The surface that the binder covered, on the twitching motility protein PilT from Tissierellia bacterium, was built mainly from helices and their connecting loops, with strands at one side. It offered aromatic side chains and exposed glycines, bordered by charged residues. Our binder was a nanobody, numbered here sequentially along its chain rather than by an antibody scheme.

The target, possibly one domain of the protein: MVKIIAGGKGSGKTKRMIRMANEVAVDPHGSLFFIDGGNRNIFELNRNIRFINTDEFKINTPDLLYGFLCGILAGDYDTEKVYIDGIDYVGNLDSQALEEFIQKLEKLSKDNSVEFFLCFTTDEEQLTPANKERLI

The starting nanobody: QVKLQESGGGLVQPGESLTLSCAVSVRLSSFVMLGWYRQAPGKQREMVASILRNGEGFYLDSVKGRFTVSRDNTKNTVKLQMNSLKPEDTAIYYCNAIGLEGGEFKAYWGQGTQVTVSS

Folding the sequences together gives this model.
Amino acid sequence: MVKIIAGGKGSGKTKRMIRMANEVAVDPHGSLFFIDGGNRNIFELNRNIRFINTDEFKINTPDLLYGFLCGILAGDYDTEKVYIDGIDYVGNLDSQALEEFIQKLEKLSKDNSVEFFLCFTTDEEQLTPANKERLI
Amino acid sequence: QVKLQESGGGLVQPGESLTLSCAVSVRLSSFVMLGWYRQAPGKQREMVASILRNGEGFYLDSVKGRFTVSRDNTKNTVKLQMNSLKPEDTAIYYCNAIGLEGGEFKAYWGQGTQVTVSS
């Protein structure tokens, strides 16, 4: 299952996702990963959460991000949840490209029994109907 | 100690092909991901291609369809087949390996090999 946290810049999306991740980290049932394009959030996360800075790996396209996520799951079969803070570092995705990426994540989620949480800046009215159904 | 050594770089004309090779000092199964990065003059290093244990490859959009990453687990080598080369592909190419050790990802890098596509 892929869940979306959307809203405008400064709407508290990242803070909300950090709180959700930290709540799960108190008693996790598997590995927790938090993926971000920078290091500014690392000190707000519970130490049980594995932090990944995509800039260290120069991940800058959706295909490369998807391959990296596959690599995480291949390296840790006990992964429970993956939190992704933004996707602007993979370029500007129009609504169709975003939906195609999220459908790849849905398949990855089903095949590996992993929950994805995706946080990004957008106007909720610009989301596809399928992505509106993923809003939390 | 993990060591990565690239070979196969050189000077080519536009439209030509090159094959880069990376010799890895340990079994490739030690890594969750292997791949290639490049750095053009005055640019930041960028991931070009990656390959998983199962052989599935992922690519930078500008090289997709022209470049193919592969791995030979018997010879402990990773290759990058570069077809239809363009001047914008000119860069130092680096082999990269990523392992998961104690719950943390570790990246290993080669020294790099120069690819120059004349204009």

The nanobody's CDR2 lay along the target helix running from Asp63 to Gly75, while CDR3 reached the target's Phe33, Phe57 and Asp76. CDR1 and the framework also made contact. Every structure and outcome you will meet was computed, and nothing was measured. A script chose the edits, always on the nanobody, and each trial was compared with the best design so far.

## Trial 1

V32I/Y59P probably left the binder holding the target far less tightly, according to the prediction. Val32 in CDR1 had rested on the target's Gly75, and the backbone of Tyr59 in CDR2 had hydrogen-bonded to the target's Asp63. Isoleucine adds bulk and proline constrains the backbone, but the variant had no reliable pose to show which mattered.

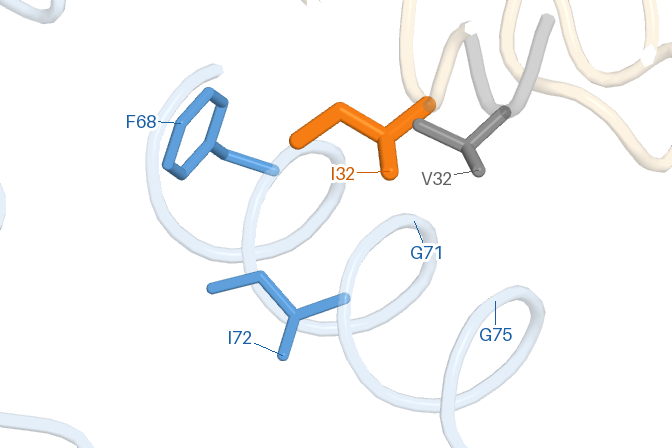
V32I near the target's Gly71 and Gly75, with the old side chain in gray, the new one in orange and target residues in blue. Dashes in these pictures mark polar contacts in a single prediction; the discussion ignores those that don't recur across predictions.

## Trial 2

The V32F/L52F/F105E variant was predicted to associate much less readily, and could not be placed with confidence. Phenylalanines replaced the smaller binder residues lying on the target's Gly75 and Cys70. In CDR3, Phe105 had nestled among the target's Phe33, Ile52 and Ile72, a greasy setting that would be expected to suit glutamate poorly.

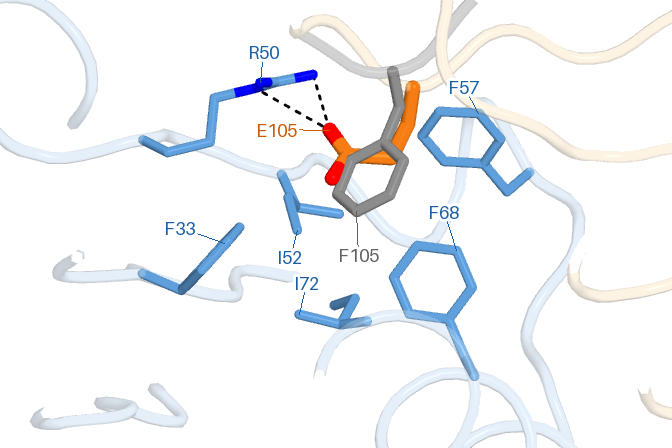
F105E among the target's Phe33, Ile52, Phe57 and Ile72.

## Trial 3

With S50A/F58E, the computed verdict for binding was a large impairment. In CDR2, Ser50 had only grazed the target's Leu64, whereas Phe58 had covered its Asp63, Tyr66 and Gly67. No convincing pose emerged. A glycine leaves a flat patch on a helix, and losing the ring that covered it may have been costly.

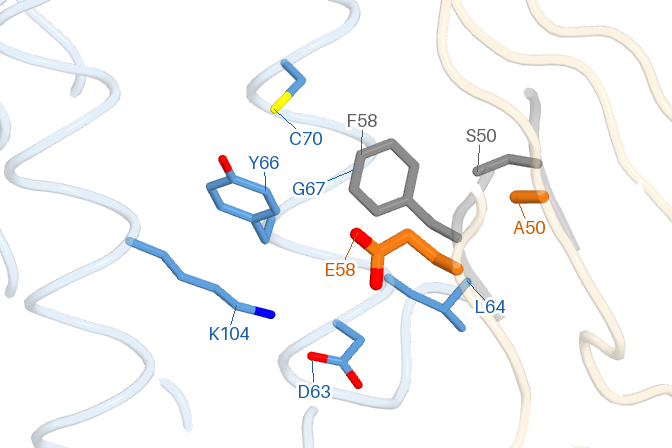
F58E and S50A beside the target's Asp63, Leu64, Tyr66 and Gly67.

## Trial 4

Introducing I98V/F105W sharply decreased the predicted affinity. Both CDR3 edits kept hydrophobic character, but one shortened the side chain on the target's Phe57 and the other enlarged the ring against its Phe33, Ile52 and Ile72. Shape may therefore matter here, although the pose was too uncertain to reveal a gap or a clash.

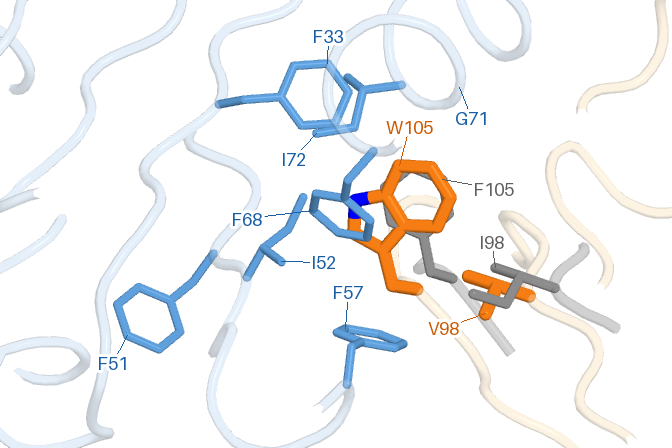
F105W and I98V near the target's Phe33, Ile52, Phe57 and Ile72.

## Trial 5

F58S/Y59N/G103D most likely loosened the modelled binding a great deal, and left no dependable pose. Small polar residues replaced both CDR2 aromatics near the target's Asp63, while aspartate replaced a CDR3 glycine that had brushed its Arg50. Any attraction between that acid and the arginine apparently did not compensate.

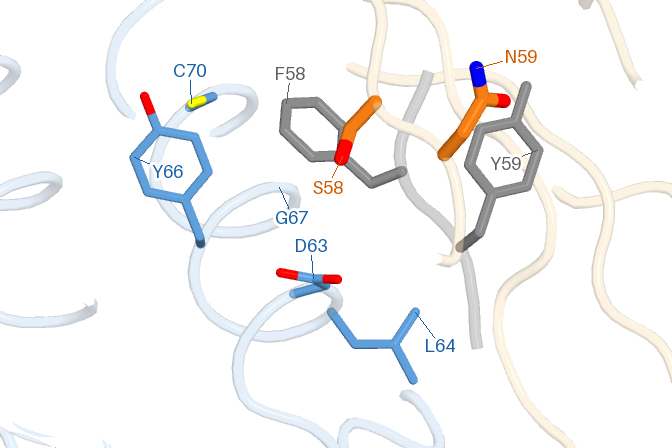
F58S and Y59N beside the target's Asp63, Tyr66 and Gly67.

## Trial 6

In the model, the L52D/F58P/Y59F variant associated far less readily and found no settled position. Y59F removed only a hydroxyl, but L52D put a charge where leucine had met the target's Cys70, and F58P took the ring off its Tyr66 and Gly67. Lost nonpolar packing was a plausible cause.

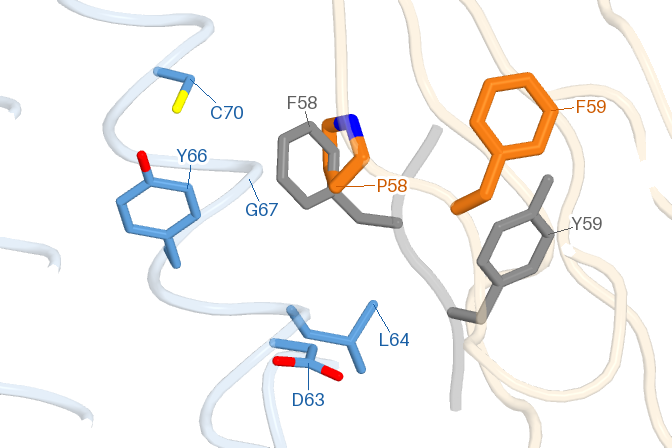
F58P and Y59F near the target's Asp63, Tyr66 and Gly67.

## Trial 7

For F58T/I98F, the predicted verdict was severe impairment. Threonine offers much less surface than the ring that had covered the target's Tyr66 and Gly67, and phenylalanine needs more room than the isoleucine on its Phe57. Without a trustworthy pose, we could not separate the two. The starting nanobody remained the best design so far.

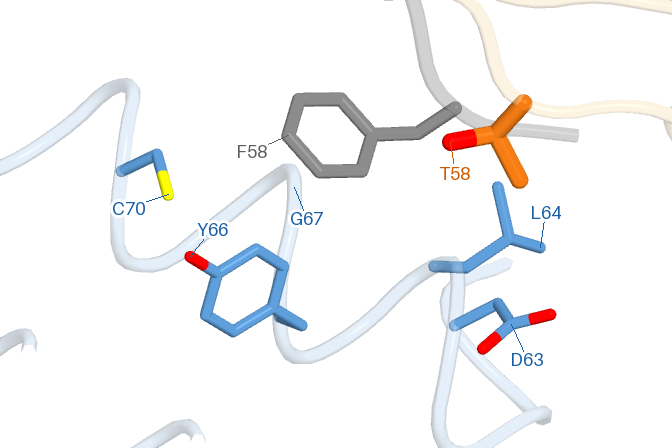
F58T beside the target's Asp63, Tyr66 and Gly67.

## Trial 8

Introducing G99K/E104R/A107Q into CDR3 greatly increased the predicted affinity. Ala107 had scarcely reached the target's Phe57, but the longer Gln107 packed against it and hydrogen-bonded to the backbone of the target's Glu56. Binder positions 99 and 104 made no lasting contact before or after, though their more positive charge might have helped near the target's acidic residues. Credit belonged to the set, and all three edits were carried forward.

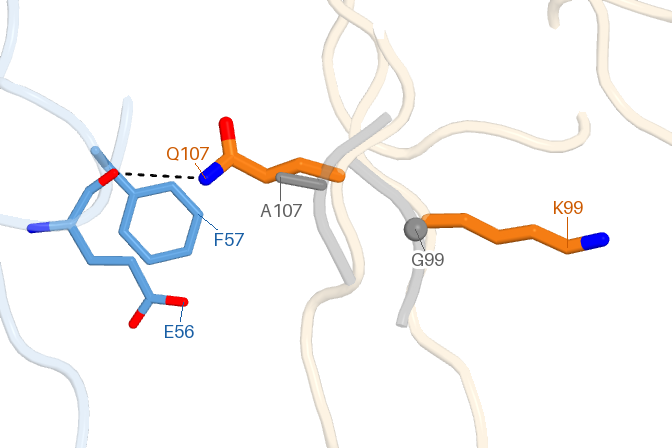
A107Q and G99K, shown with the target's Glu56 and Phe57.

## Trial 9

L52A/F58L probably made binding much weaker, by the computed comparison. Binder residue 52 exchanged the target's Cys70 for Gly67, while Leu58 kept the target's Asp63 and Gly67 but traded Tyr66 for Leu64. The pose shifted, costing Arg53 its hydrogen bond to the backbone of the target's Ala74, and Tyr37 its packing on the target's Phe57. Despite new contacts around the target's Gly71, the smaller side chains seemed to seat the nanobody less well.

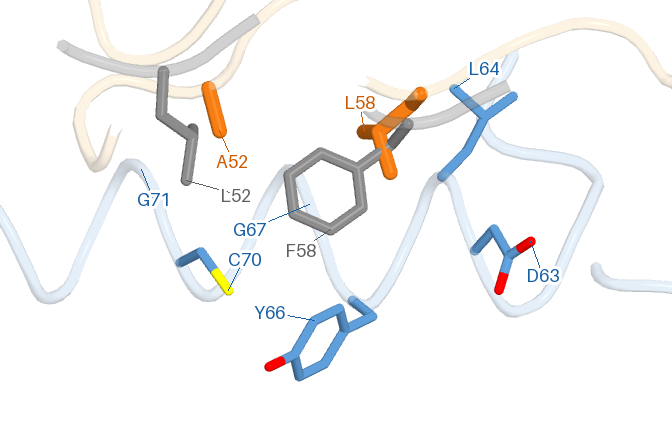
F58L and L52A along the target's Asp63, Leu64, Tyr66, Gly67 and Cys70.

## Trial 10

The S50V/F58Q variant was expected to associate far less readily, and its placement was unresolved. Valine added bulk near the target's Leu64, while flexible, polar glutamine replaced the ring over its Tyr66 and Gly67. This again suggested a need for that flat nonpolar face, though the valine may have contributed.

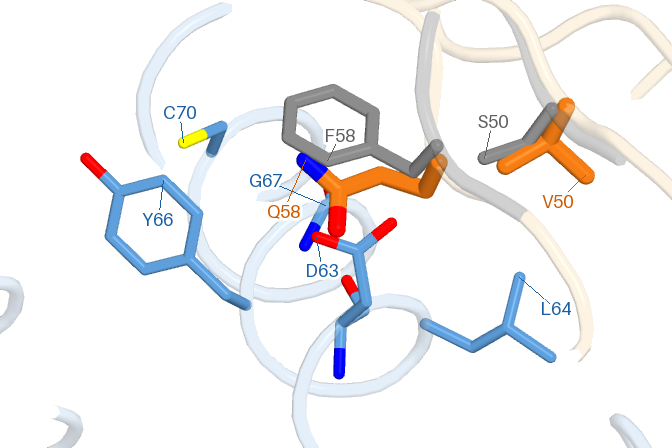
F58Q and S50V near the target's Leu64, Tyr66 and Gly67, with the variant laid onto the earlier design's pose.

## Trial 11

With Y59R/G103S, the modelled verdict was a major impairment. You might expect arginine to pair with the target's Asp63, yet Arg59 made no stable contact and the backbone hydrogen bond disappeared. Ser103, like glycine, only skimmed the target's Arg50. The binder shifted, with Leu52 moving from the target's Cys70 to Gly67 and Tyr37 losing its packing on Phe57. Tyrosine may have helped hold the CDR2 backbone in place.

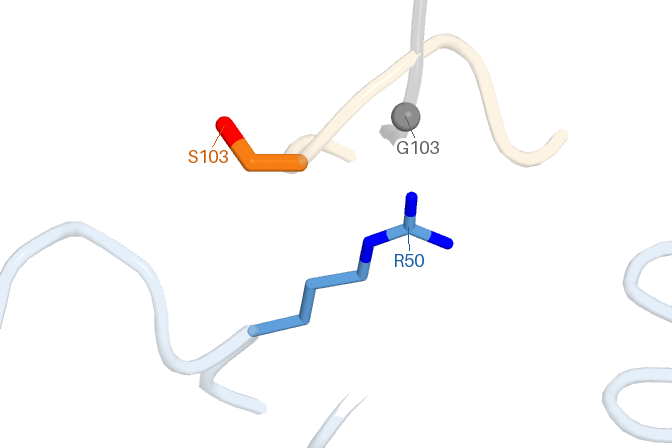
G103S beside the target's Arg50.

## Trial 12

Introducing V32I/M33F/Q107A lowered the computed affinity substantially. In CDR1, Ile32 only grazed the target's Gly71 and Gly75, while the new phenylalanine kept methionine's contact with the target's Phe68 and added Gly67 and Gly71. Returning to Ala107 removed the hydrogen bond to the target's Glu56 and the packing on Phe57. That fitted a useful role for glutamine without isolating it.

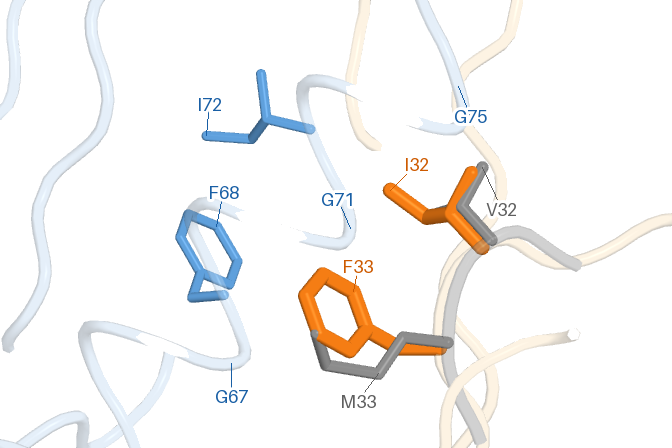
M33F and V32I facing the target's Gly67, Phe68, Gly71 and Gly75.

## Trial 13

L52A/Y59A probably left the modelled complex far less tightly bound. Ala52 lost the target's Cys70 and merely brushed Gly67 and Gly71, while Ala59 lost the backbone bond to its Asp63. The binder's Arg53 now packed on the target's Ala74 instead of hydrogen-bonding to it. The binder's Phe58 was still present, so that ring alone seemed insufficient to anchor CDR2.

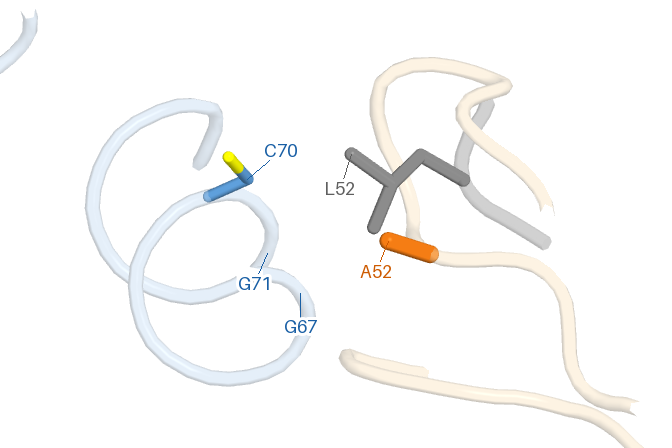
L52A near the target's Gly67, Cys70 and Gly71.

## Trial 14

The M33I/F105Y variant was predicted to associate more readily than the best design so far. Ile33 kept the target's Phe68 and added Gly71, perhaps fitting the helix more snugly. Tyr105 touched the same target residues as its predecessor: Phe33, Ile52, Phe57 and Ile72. Meanwhile, Val32 and Leu100 lost their packing on the target's Gly75, and Arg53 lost its bond to Ala74, so the contacts explained the gain only partly. Both edits were kept.

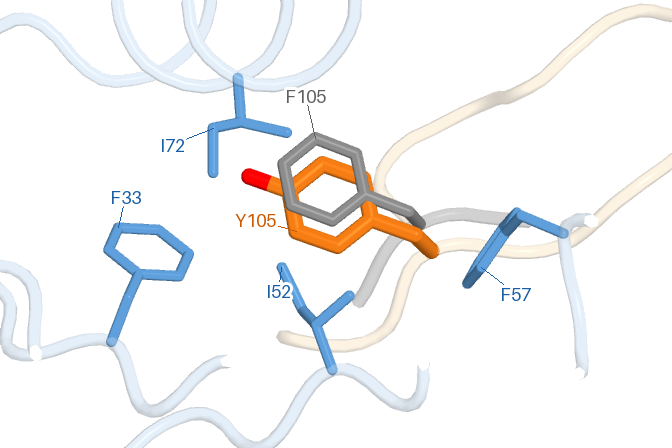
F105Y among the target's Phe33, Ile52, Phe57 and Ile72.

## Trial 15

For I33Y/F58T/Y59K, the computed verdict was a steep loss of binding, with no credible pose. A large ring replaced the isoleucine against the target's Phe68 and Gly71, and both CDR2 aromatics were removed. Crowding in CDR1 or lost support in CDR2 could have been responsible, and offering lysine near the target's Asp63 brought no rescue.

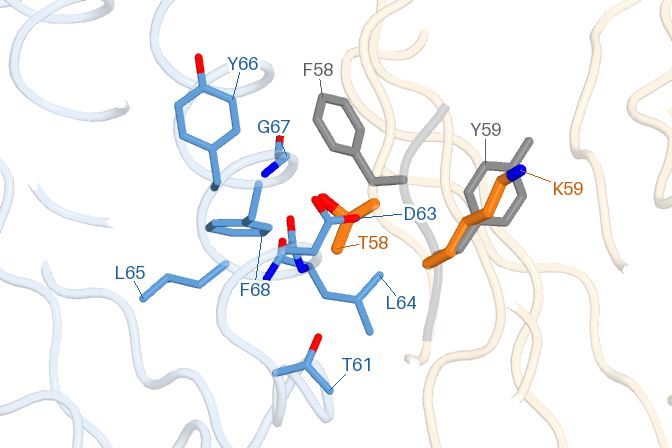
F58T and Y59K near the target's Asp63, Tyr66 and Gly67, with the variant laid onto the earlier design's pose.

## Trial 16

Introducing L100R/G103K into CDR3 increased the predicted affinity. Leu100 had been only lightly touching the target's Arg50 and Gly75, whereas Arg100 formed a salt bridge with its Asp76. Lys103 packed against the target's Arg50, which glycine had hardly reached. Arg100 also came close to that like charge, but the new contacts apparently outweighed any repulsion. Both edits were carried forward.

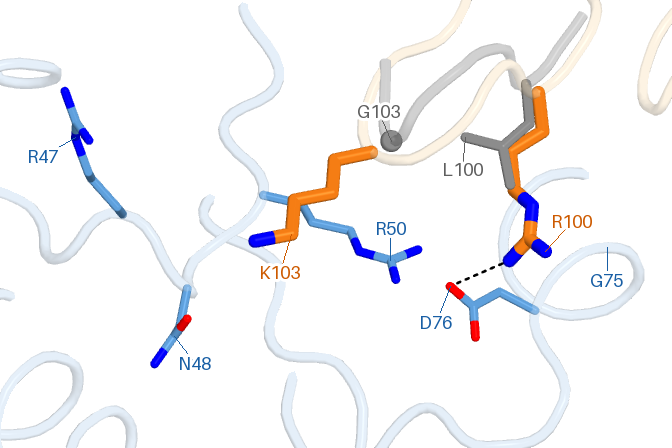
L100R and G103K near the target's Arg50, Gly75 and Asp76.

## Trial 17

I98F/Y105F probably weakened binding greatly, judging by the prediction. Phe98 touched the target's Phe57 and Phe68, just as isoleucine had. Phe105 kept the target's Phe33 and Ile72 but exchanged Phe57 for Ile52, and Lys103 lost its packing on the target's Arg50. The larger residue at 98 or the missing hydroxyl may have unsettled CDR3, but these modest contact changes did not explain so large a loss.

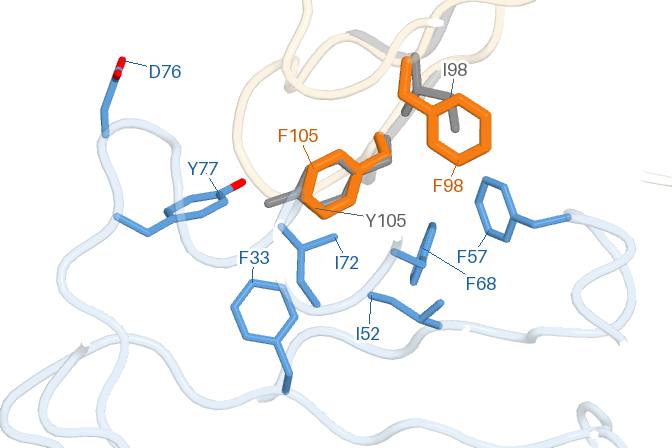
Y105F and I98F among the target's Phe33, Ile52, Phe57, Phe68 and Ile72.

## The design and its lessons

The overall best came from trial 16 and carried M33I/G99K/L100R/G103K/E104R/F105Y/A107Q. It had a confidently modelled interface and was predicted to bind far better than the start.

Its sequence: QVKLQESGGGLVQPGESLTLSCAVSVRLSSFVILGWYRQAPGKQREMVASILRNGEGFYLDSVKGRFTVSRDNTKNTVKLQMNSLKPEDTAIYYCNAIKREGKRYKQYWGQGTQVTVSS

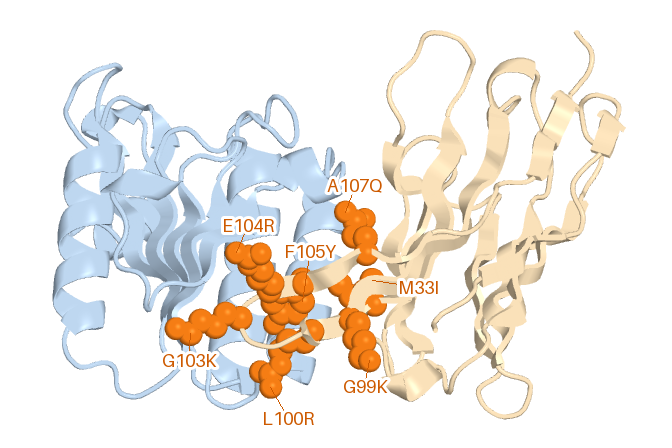
The whole final complex, with the target in pale blue, the binder in pale orange and the side chains that differ from the start as orange spheres.

So what did this target want? Edits always came in groups, which makes any single assignment an inference. Along the helix, the predictions favored nonpolar side chains of fitting size: Ile33 on the target's Phe68 and Gly71, Leu52 on its Cys70 and Gly71, and Phe58 on its Tyr66 and Gly67. They also favored keeping Tyr59, although it was not among the final contacts. The unedited framework added Tyr37 on the target's Phe57 and Lys58, Met47 and Leu60 on its Leu64, and a salt bridge from Lys64 to its Asp63.

In CDR3, the predictions favored Ile98 on the target's Phe57 and Phe68, and Tyr105 among its Phe33, Phe57 and Ile72. Around that core, they favored long polar or basic side chains: Gln107 reaching the target's Glu56 backbone, Arg100 pairing with its Asp76, and Lys103 lying along its Arg50.

What they disfavored were combinations that replaced the binder's Leu52, Phe58 or Tyr59, resized Ile98, enlarged Val32, put a ring at 33, or placed an acid or tryptophan at 105. On the whole, the predictions favored leaving CDR2 intact, refining the hydrophobic core gently and extending CDR3 side chains toward the polar rim.